# Mutating a minibinder against a short-chain dehydrogenase/reductase

The target is a eukaryotic short-chain dehydrogenase/reductase (SDR).

Target sequence: MAGQLIWLVTGCTSGLGEALAQAILSKGDKVIATARGSKGVSGIERLSALEESGAAVLELDITASQEELNEKAKEAWDIYGRIDVLVNNAGSVKGGLVEEINEEIFLDVIRTNVSGPMNLTRALLPFMRARRSGTLLFTGSISHHLAITGSSCYIGSKGLLDAIIPTLALEVAPFDLRVCNLSFGFFRTELMSENNATHATAKQIPELAELHKVVEDSLEVGAVDWPGDPRKGCELVVEAVRGEGRCAGKELPLRLPIGSDAPSIIRNNCSERMKICDEWEGITTLTNRD

Starting binder sequence: MSEKTQRKIRKVLRRARELLDRYEAEKRKTGTSNTPKGKLLYYYIKSLNQLLWILAVAFGIQDLPEYKEHIRRYEEVKREYRRLNR

Predicted starting complex, target first:
């Protein structure tokens, strides 16, 4: 029976972050919920409902400098004297055709979804490593197993995150730290709503007009009422981290697929890759030196 | 599944059907779908098929008659396209 855990969770104003903060509190754990300011409203003000429910609240912009994140990490650590679980959940979506976006649009998504989370992780690692205790979670996605017209920035960012995490896990394992990519399927959140998802382009190319229609369809699809329930998904996350309930006797895997659609999407991608190996093995492996 | 979501799924299915109809019309007009327009239509249909597959996996609509009809038509078009472009 594990004692009370102390969680730091980014991106808690809605969606999975809010649901996770609520699941943490319901379990009797402590949570430091974070958000950045938006539309003239401070991050702390945006978290008032969670604060009333018992969360500690902290303003944090995941895209801030390493120095600023170091200061925020120390501030967060000092609230309860430790952090047992970091959840890098803050994220953004920008849509557009590869040819019609630019490097600035792409790097903005990478900054929020990849380098920011790595910077905050870097800020907390000295504390967790010194204690030889901690769990690092990243809100990933099964979307990097898919090809969706207009989603290259988001899909690319989640694929990059997924590629980094195994190396991070290897580096921190000697210090008894755990790492897990929470590979969520399609969940009912505000991330893909018309208010949060943007179609960002540097230019419009007339020859791609039919593909623009596909991008518009993708945005409409992204805003559907997905069957994934954030409350149930986040309750499962808490159980998985604690090794309790439905997750009793299971070790936290490097990648945890969450959602009714996740296994099928992952299996389909794996099967496609295996077919290529089967077809080409007799040809492409004949490349060794004599 | 909400009525708003059902309308969006039907919209994507309708767009896919319209593109499949346009593909068949190009084939009837020219005697082949292996034209610049036919190729563009094929890849637009393929992109929508990916969206529909995601919706099917997420909402469990694999047995929806309209989805099954889309898959039947798409697979036929795919086989024909690959044959004509070998």
């Amino acid at each position: 029976m594990a004692g009370q855990l102390i969680w730091l969770v980014t991106g808690c104003t809605s969606g999975l972050g809010e649901a996770l903060a609520q699941a943490i509190l319901s379990k009797g754990d402590k949570v430091i919920a974070t958000a950045r300011g938006s539309k003239g409203v401070s991050g702390i003000e945006r978290l008032s409902a969670l604060e009333e429910s018992g969360a500690a609240v902290l303003e944090l912009d995941i895209t801030a400098s390493q120095e600023e994140l170091n200061e925020k990490a120390k501030e967060a650590w000092d609230i309860y004297g430790r952090i047992d679980v970091l959840v890098n959940n803050a994220g953004s979506v920008k849509g557009g055709l590869v040819e019609e976006i630019n490097e600035e649009i792409f790097l903005d998504v990478i900054r929020t979804n990849v380098s920011g989370p790595m910077n905050l992780t870097r800020a907390l690692l000295p504390f967790m490593r010194a204690r030889r205790s901690g769990t690092l979670l990243f809100t990933g996605s099964i979307s990097h197993h898919l090809a969706i017209t207009g989603s290259s920035c988001y899909i690319g960012s989640k694929g990059l995150l997924d590629a980094i995490i195994p190396t991070l896990a290897l580096e921190v394992a000697p210090f008894d730290l755990r790492v897990c990519n929470l590979s969520f399927g399609f969940f009912r959140t505000e991330l893909m709503s018309e208010n949060n998802a943007t179609h960002a382009t540097a230019k419009q190319i007339p020859e791609l007009a039919e593909l623009h229609k596909v991008v518009e369809d993708s945005l409409e699809v992204g805003a559907v009422d997905w069957p994934g329930d954030p409350r149930k998904g986040c309750e499962l996350v808490v159980e998985a981290v604690r090794g309790e309930g439905r997750c009793a006797g299971k070790e936290l895997p490097l990648r945890l697929p969450i959602g009714s659609d996740a296994p099928s999407i992952i299996r389909n991608n794996c099967s496609e890759r295996m077919k290529i190996c089967d077809e080409w093995e007799g040809i492409t492996t004949l490349t060794n030196r004599d | 599944m909400s009525e708003k979501t059902q309308r969006k799924i039907r919209k994507v299915l309708r767009r896919a059907r319209e593109l499949l109809d346009r593909y068949e019309a190009e084939k009837r007009k020219t005697g082949t779908s292996n034209t610049p327009k036919g190729k563009l239509l094929y890849y637009y249909i393929k992109s929508l098929n990916q969206l529909l597959w995601i919706l099917a996996v997420a909402f469990g609509i694999q047995d929806l008659p309209e989805y099954k009809e889309h898959i039947r038509r798409y697979e036929e078009v795919k086989r024909e396209y690959r044959r004509l472009n070998r």

All structures and binding outcomes described here are computational predictions, and none has been measured.

## Helix 2 and the target surface around Trp226

Trial 1. What happens when Ile54, on the binder's second helix, is mutated to Val?

Result: Predicted binding is essentially unchanged, and the starting sequence remains the working design. Ile54 rests against a hydrophobic patch formed by the target's loop residues Leu146, Ile148, Phe186 and Trp226. Valine, one carbon smaller, loses Ile148 but keeps the others, which appears to be enough.

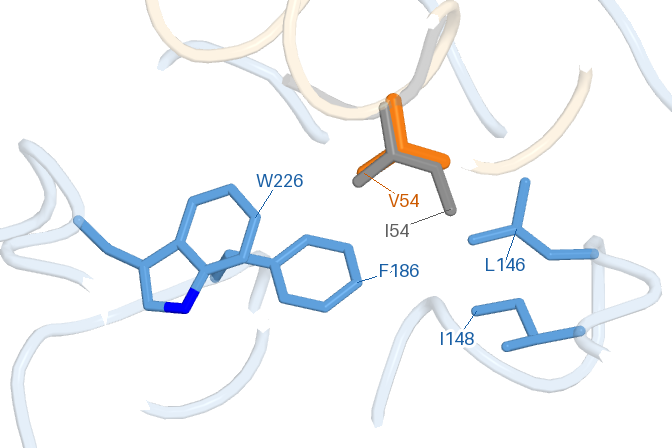
Ile54 to Val, with the old side chain in gray, the new one in orange, and target residues Leu146, Ile148, Phe186 and Trp226 in blue. The close-ups each come from a single predicted structure, whose polar contacts are dashed; some don't hold up in repeat predictions, and the text doesn't count them.

Trial 2. How does the binder fare with Ala58 to Asn, one turn along the helix?

Result: It is expected to be a stronger binder, and Asn58 enters the working design. Like alanine, asparagine touches the target's Trp226 and Pro227, but it also reaches Asp261 and forms a hydrogen bond, a plausible source of the gain. Nearby, binder Leu55 picks up target Val224, while binder Ile54 loses target Ile148.

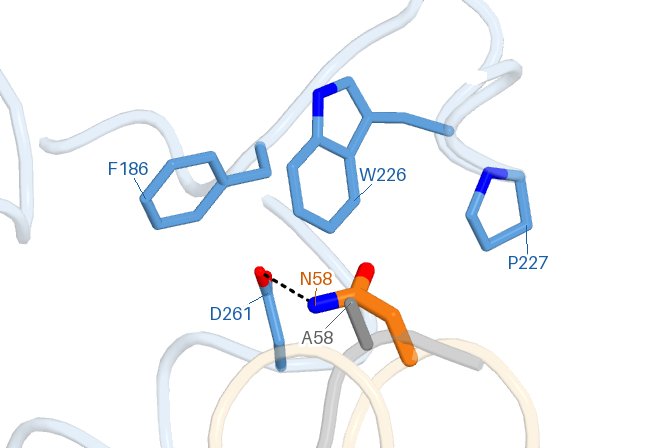
Ala58 to Asn, with target residues Phe186, Trp226, Pro227 and Asp261.

Trial 3. What does mutating the binder's Trp53 to Leu do?

Result: The variant ranks worse, so Trp53 stays. The broad tryptophan ring lies against Ser264, Ile265 and Asn268 on a target helix, whereas leucine makes no lasting contact with the target. Some distant contacts also shift, but the simplest reading is that leucine is too short to span this gap.

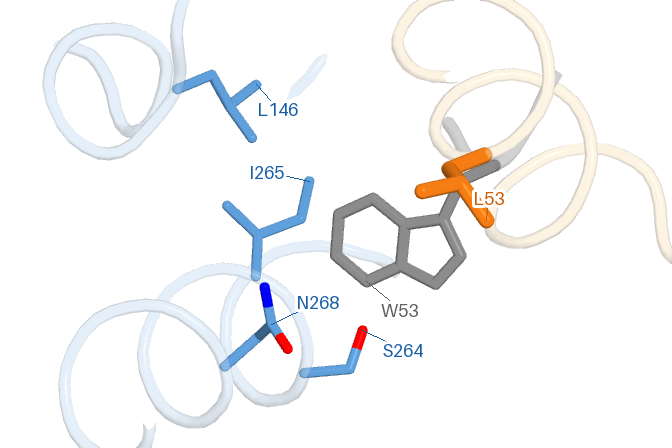
Trp53 to Leu, with target residues Ser264, Ile265 and Asn268.

Trial 4. What is the effect of Asn58 to His in the binder?

Result: Predicted binding is greatly reduced, and Asn58 is kept. Histidine retains asparagine's target partners, including the hydrogen bond to Asp261, and adds Phe186. Farther away, binder Leu40 and Tyr44 lose contacts along the target helix running from Glu210, though Tyr44 gains target Leu211. The bulkier ring may shift how the binder sits, but the local contacts alone do not explain so large a drop.

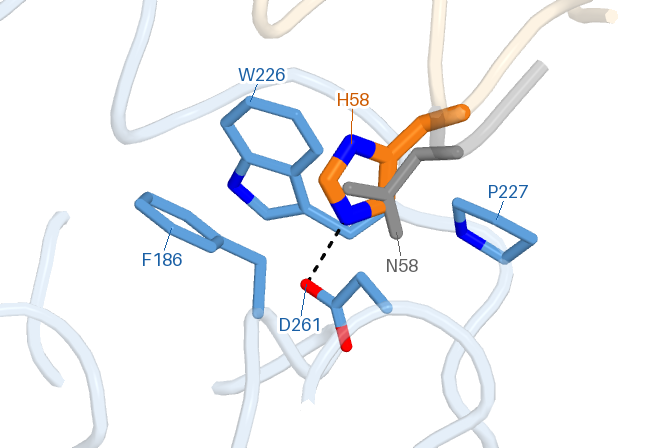
Asn58 to His, with target residues Phe186, Trp226, Pro227 and Asp261.

Trial 5. How does the binder respond to Ile54 to Tyr?

Result: The calculation strongly disfavors it, and Ile54 remains. Tyrosine reaches the target's Ile148 and hydrogen bonds to the backbone of Ala147, but gives up Trp226. Binder Leu55 also loses target Val224. A large ring with a polar tip probably fits this hydrophobic patch less well than a compact, branched side chain.

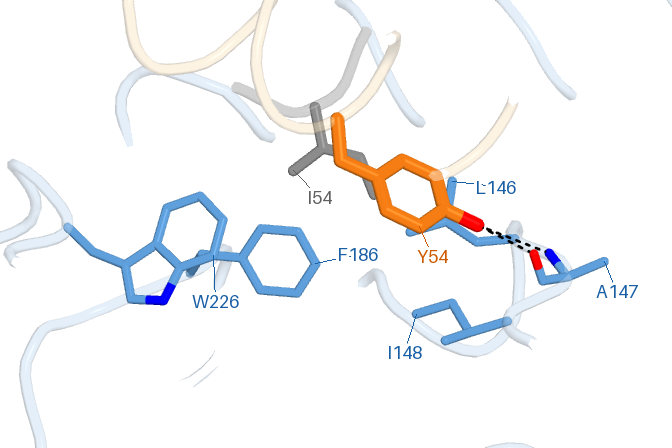
Ile54 to Tyr, with target residues Leu146, Ala147, Ile148, Phe186 and Trp226.

Trial 6. What does Ile54 to Val do now that the binder carries Asn58?

Result: It again ranks about the same, and the working design keeps isoleucine. In this background both side chains touch the target's Leu146, Phe186 and Trp226, so the extra carbon seems to matter little.

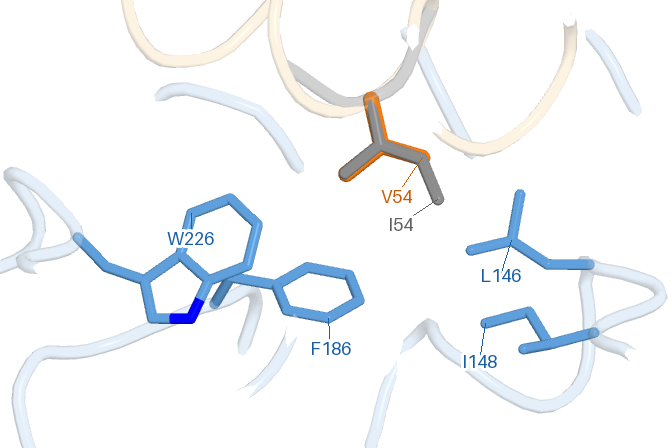
Ile54 to Val, with target residues Leu146, Ile148, Phe186 and Trp226.

## Helices 1 and 2 along the target's loops and helices

Trial 7. What follows from mutating Gln50 to Val on binder helix 2?

Result: The predicted effect is neutral, and Gln50 stays. Glutamine only grazes the target's Leu146 and Ala147, and valine is similarly marginal against Ala147 and Ile148. New contacts elsewhere, from binder Lys8 to target Glu220 and binder Trp53 to target Leu146, bring no evident benefit.

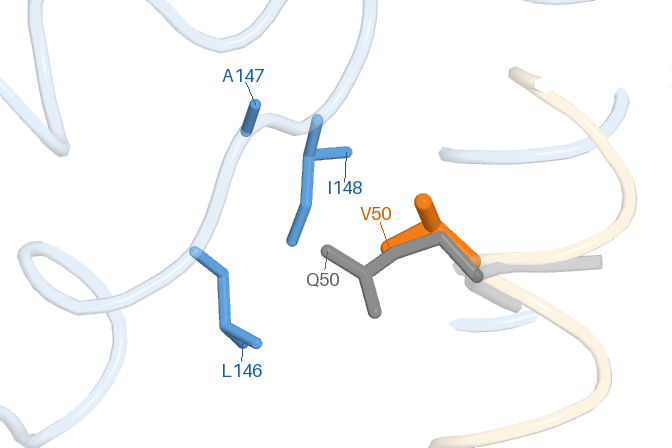
Gln50 to Val, with target residues Leu146, Ala147 and Ile148.

Trial 8. What if the binder takes both Arg15 to Glu on helix 1 and Val57 to Ile on helix 2?

Result: Predicted binding is about the same, and neither mutation is carried forward. Glu15 replaces a salt bridge to the target's Asp217 with a close pair of negative charges. Ile57 keeps valine's contact with target Asp261 and adds Ile265. A loss and a gain may cancel, or both may be small; this trial cannot tell which.

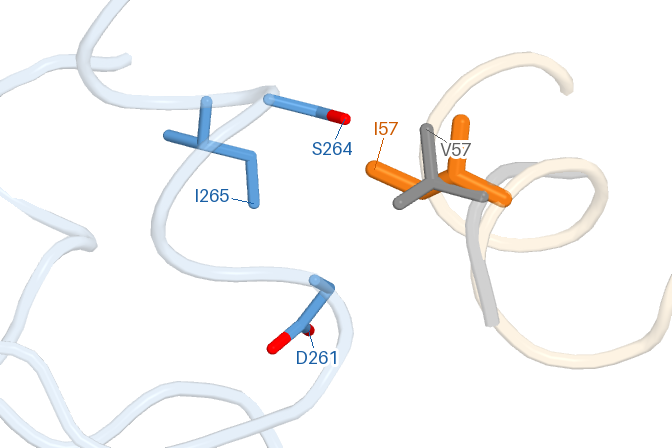
Val57 to Ile, with target residues Asp261, Ser264 and Ile265.

Trial 9. How do the binder mutations Gln50 to Ile and Leu55 to Ile fare together?

Result: The pair ranks level with the working design and is set aside. Ile50 sits more firmly against the target's Ala147 than glutamine does. Ile55, which branches closer to the backbone than leucine, holds target Val221 but loses Val224 and Trp226. Closer packing at one site may offset looser packing at the other.

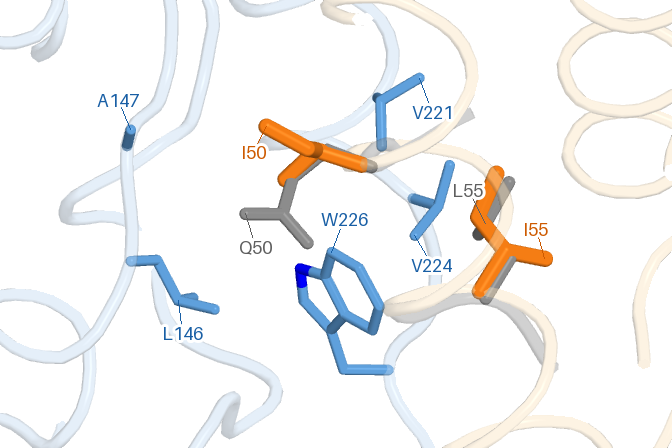
Gln50 to Ile and Leu55 to Ile, with target residues Ala147, Val221, Val224 and Trp226.

Trial 10. What happens with Lys8 to Val on binder helix 1, together with Leu48 to Tyr on helix 2?

Result: Predicted binding is improved, and both mutations join the working design. Lys8 touches only the target's Val224, while Val8 nestles against Glu220, Val221 and Val224. Leu48 offers only hydrocarbon to target Asp217, whereas Tyr48 hydrogen bonds to it and also reaches Val214.

Helix 1 gains further contacts, including a salt bridge from binder Lys11 to target Asp217 and a hydrogen bond from binder Lys4 to the backbone of target Ala223, while binder Leu40 and Tyr44 lose some. Both new side chains look chemically suited to their surroundings, but neither can be credited alone.

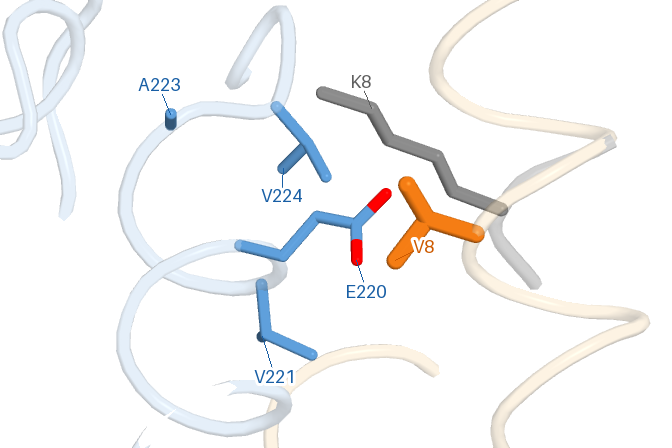
Lys8 to Val, with target residues Glu220, Val221, Ala223 and Val224.

Trial 11. What does Gln50 to Met do to the binder?

Result: Predicted binding is effectively unchanged, so glutamine is retained. The flexible, nonpolar methionine settles against the target's Leu146, which glutamine only brushes. A little more hydrophobic contact at this position appears to count for little.

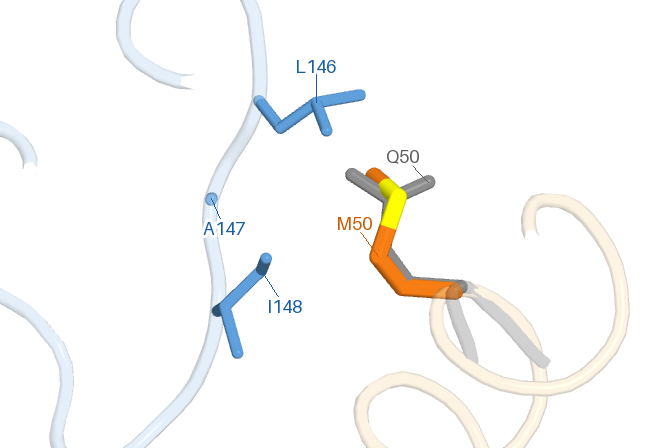
Gln50 to Met, with target residues Leu146, Ala147 and Ile148.

## The target stretch from Asp261 to Lys275

Trial 12. How does the binder respond to Val57 to Lys?

Result: It ranks about the same, and Val57 stays. Lysine trades valine's contact with the target's Asp261 for one with Ser264. Although their charges are opposite, it forms no salt bridge with that aspartate, which may be why the added charge brings no advantage.

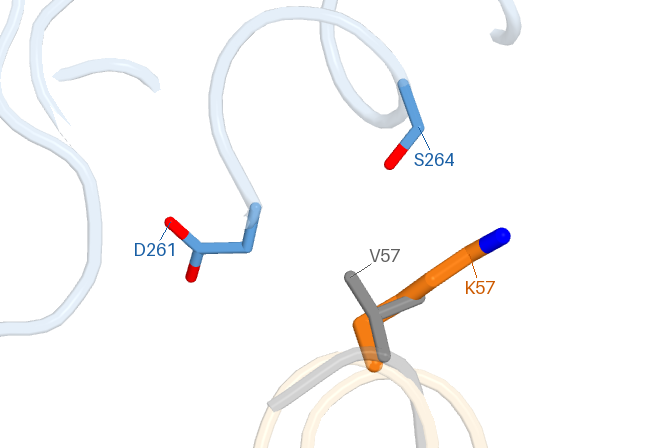
Val57 to Lys, with target residues Asp261 and Ser264.

Trial 13. What is the effect of Arg82 to Glu on binder helix 3?

Result: The calculation has no clear preference, and the mutation is not kept. Arg82 lies near the target's Lys275, another positive charge. Glutamate removes that pairing but finds no stable partner, suggesting that this position is peripheral to the interface.

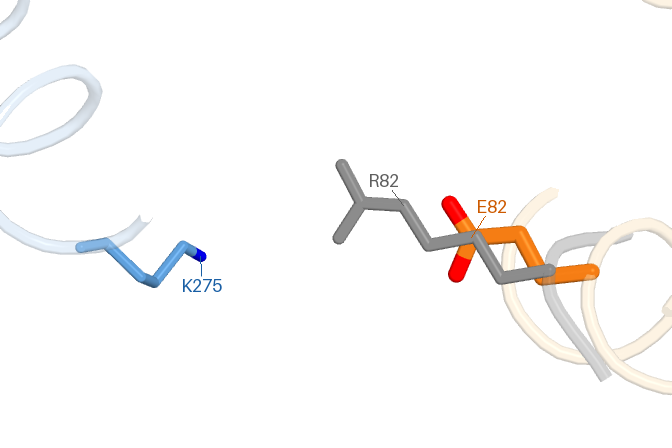
Arg82 to Glu, with target residue Lys275.

## The target helix from Glu210 and its neighbouring surface

Trial 14. What happens when Tyr44, on binder helix 2, is mutated to Leu?

Result: The variant ranks better, and Leu44 becomes part of the working design. Both side chains touch the target's Glu210 and Leu211, so the direct contacts do not explain the gain. Binder Gln50, however, now hydrogen bonds to the backbone of target Ala147. The smaller leucine may let helix 2 settle more comfortably against the target.

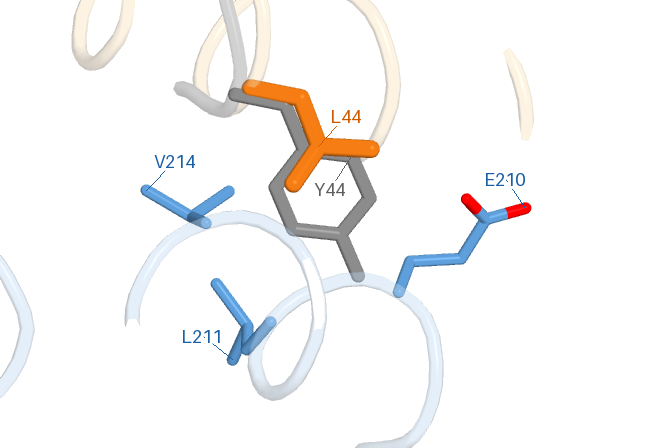
Tyr44 to Leu, with target residues Glu210, Leu211 and Val214.

Trial 15. What comes of combining Lys4 to Arg with Val57 to Glu in the binder?

Result: The predicted effect is neutral, and neither mutation is adopted. Arg4 loses lysine's hydrogen bond to the backbone of target Ala223, and binder Ser2 loses its packing against target Asp225. Glu57 leaves the target's Asp261 and hydrogen bonds to Ser264 instead, possibly compensating for those losses.

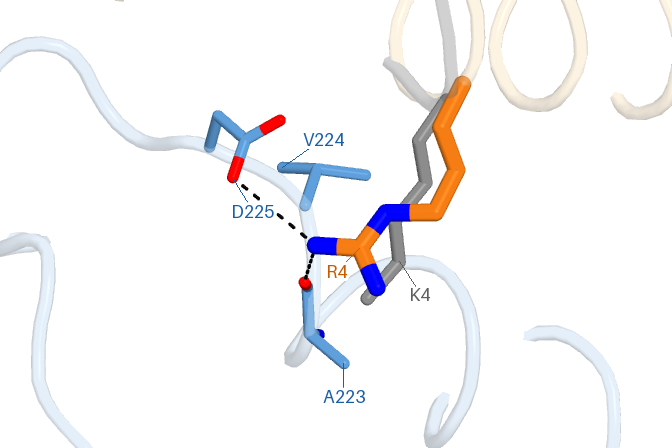
Lys4 to Arg, with target residues Ala223, Val224 and Asp225.

Trial 16. How does the binder fare with Leu44 to Tyr plus Tyr48 to Gln?

Result: It is expected to be a much weaker binder, so Leu44 and Tyr48 remain. Tyr44 adds a contact with target Val214 and a hydrogen bond to the backbone of Glu210, but binder Gln50 loses its bond to target Ala147. Gln48 still hydrogen bonds to the target's Asp217, yet lacks the ring's packing against that residue and Val214. The salt bridge from binder Lys11 to target Asp217 also disappears.

Tyrosine at position 44 ranks below leucine in trial 14, so that reversal probably explains part of the drop, and losing the ring at position 48 may add to it.

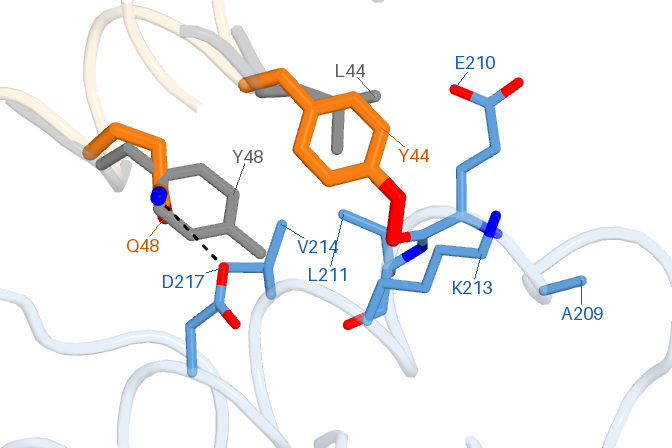
Leu44 to Tyr and Tyr48 to Gln, with target residues Glu210, Leu211, Val214 and Asp217.

Trial 17. What does mutating the binder's Asn58 to Met do?

Result: Predicted binding is reduced, and Asn58 stays. Methionine keeps the contacts with the target's Trp226, Pro227 and Asp261 and adds Phe186, but cannot donate a hydrogen bond to the aspartate. Binder Gln50 also loses its bond to target Ala147. Since histidine keeps the Asp261 bond and still ranks far worse, size and shape probably matter here as well as polarity.

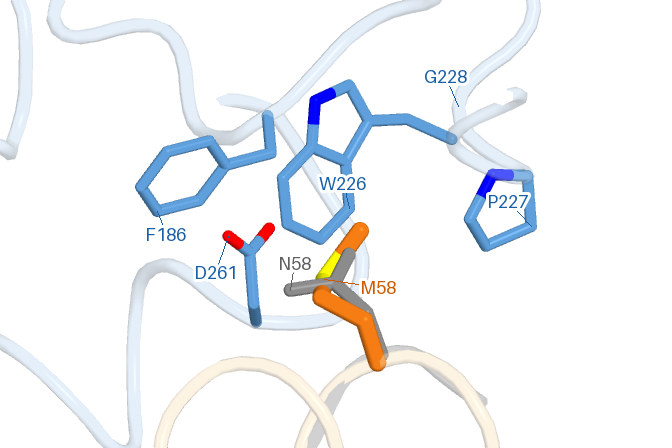
Asn58 to Met, with target residues Phe186, Trp226, Pro227 and Asp261.

## The interface as a whole

The best design overall is the working design from trial 14, which carries Lys8 to Val, Tyr44 to Leu, Leu48 to Tyr and Ala58 to Asn. It ranks far better than the start, and its interface is predicted with confidence.

Final binder sequence: MSEKTQRVIRKVLRRARELLDRYEAEKRKTGTSNTPKGKLLYYLIKSYNQLLWILAVNFGIQDLPEYKEHIRRYEEVKREYRRLNR

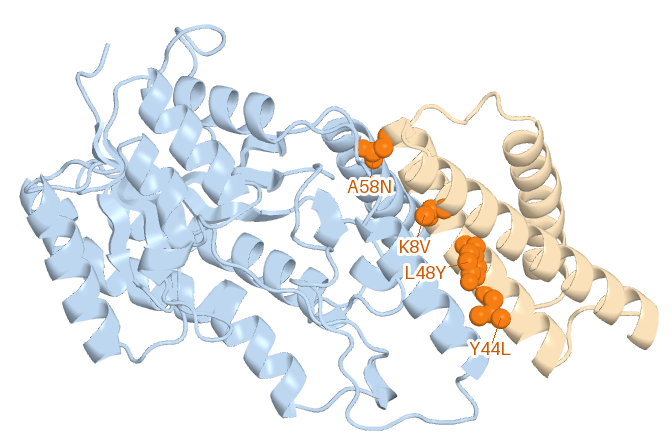
The final complex, with the target in pale blue, the binder in pale orange and the side chains that differ from the start as orange spheres.

What does this target want from a binder?

The predictions favor a hydrophobic face on helix 2. Binder Leu51, Ile54, Leu55 and Phe59 cover the target surface around Phe186, Val221 and Trp226, while binder Trp53 reaches across to target Ile265 and Asn268. Position 54 suits a compact branched residue, either Ile or Val, and position 58 does best with the small amide of Asn, hydrogen bonded to target Asp261.

Along the target helix that starts near Glu210, the favored binder has Leu at position 44 and the combination of Val8 and Tyr48. Its Lys11, Arg15 and Arg22 form salt bridges with the target's acidic Glu210, Asp217 and Glu220, although no trial isolates their value. Binder positions 50, 57 and 82 appear tolerant of the substitutions tried.

The predictions disfavor shrinking the binder's Trp53 to Leu, placing Tyr at 54, placing His or Met at 58, and pairing Tyr44 with Gln48. Several of these variants add a contact or a hydrogen bond and still rank lower, so each new interaction should be weighed against what the rest of the interface gives up.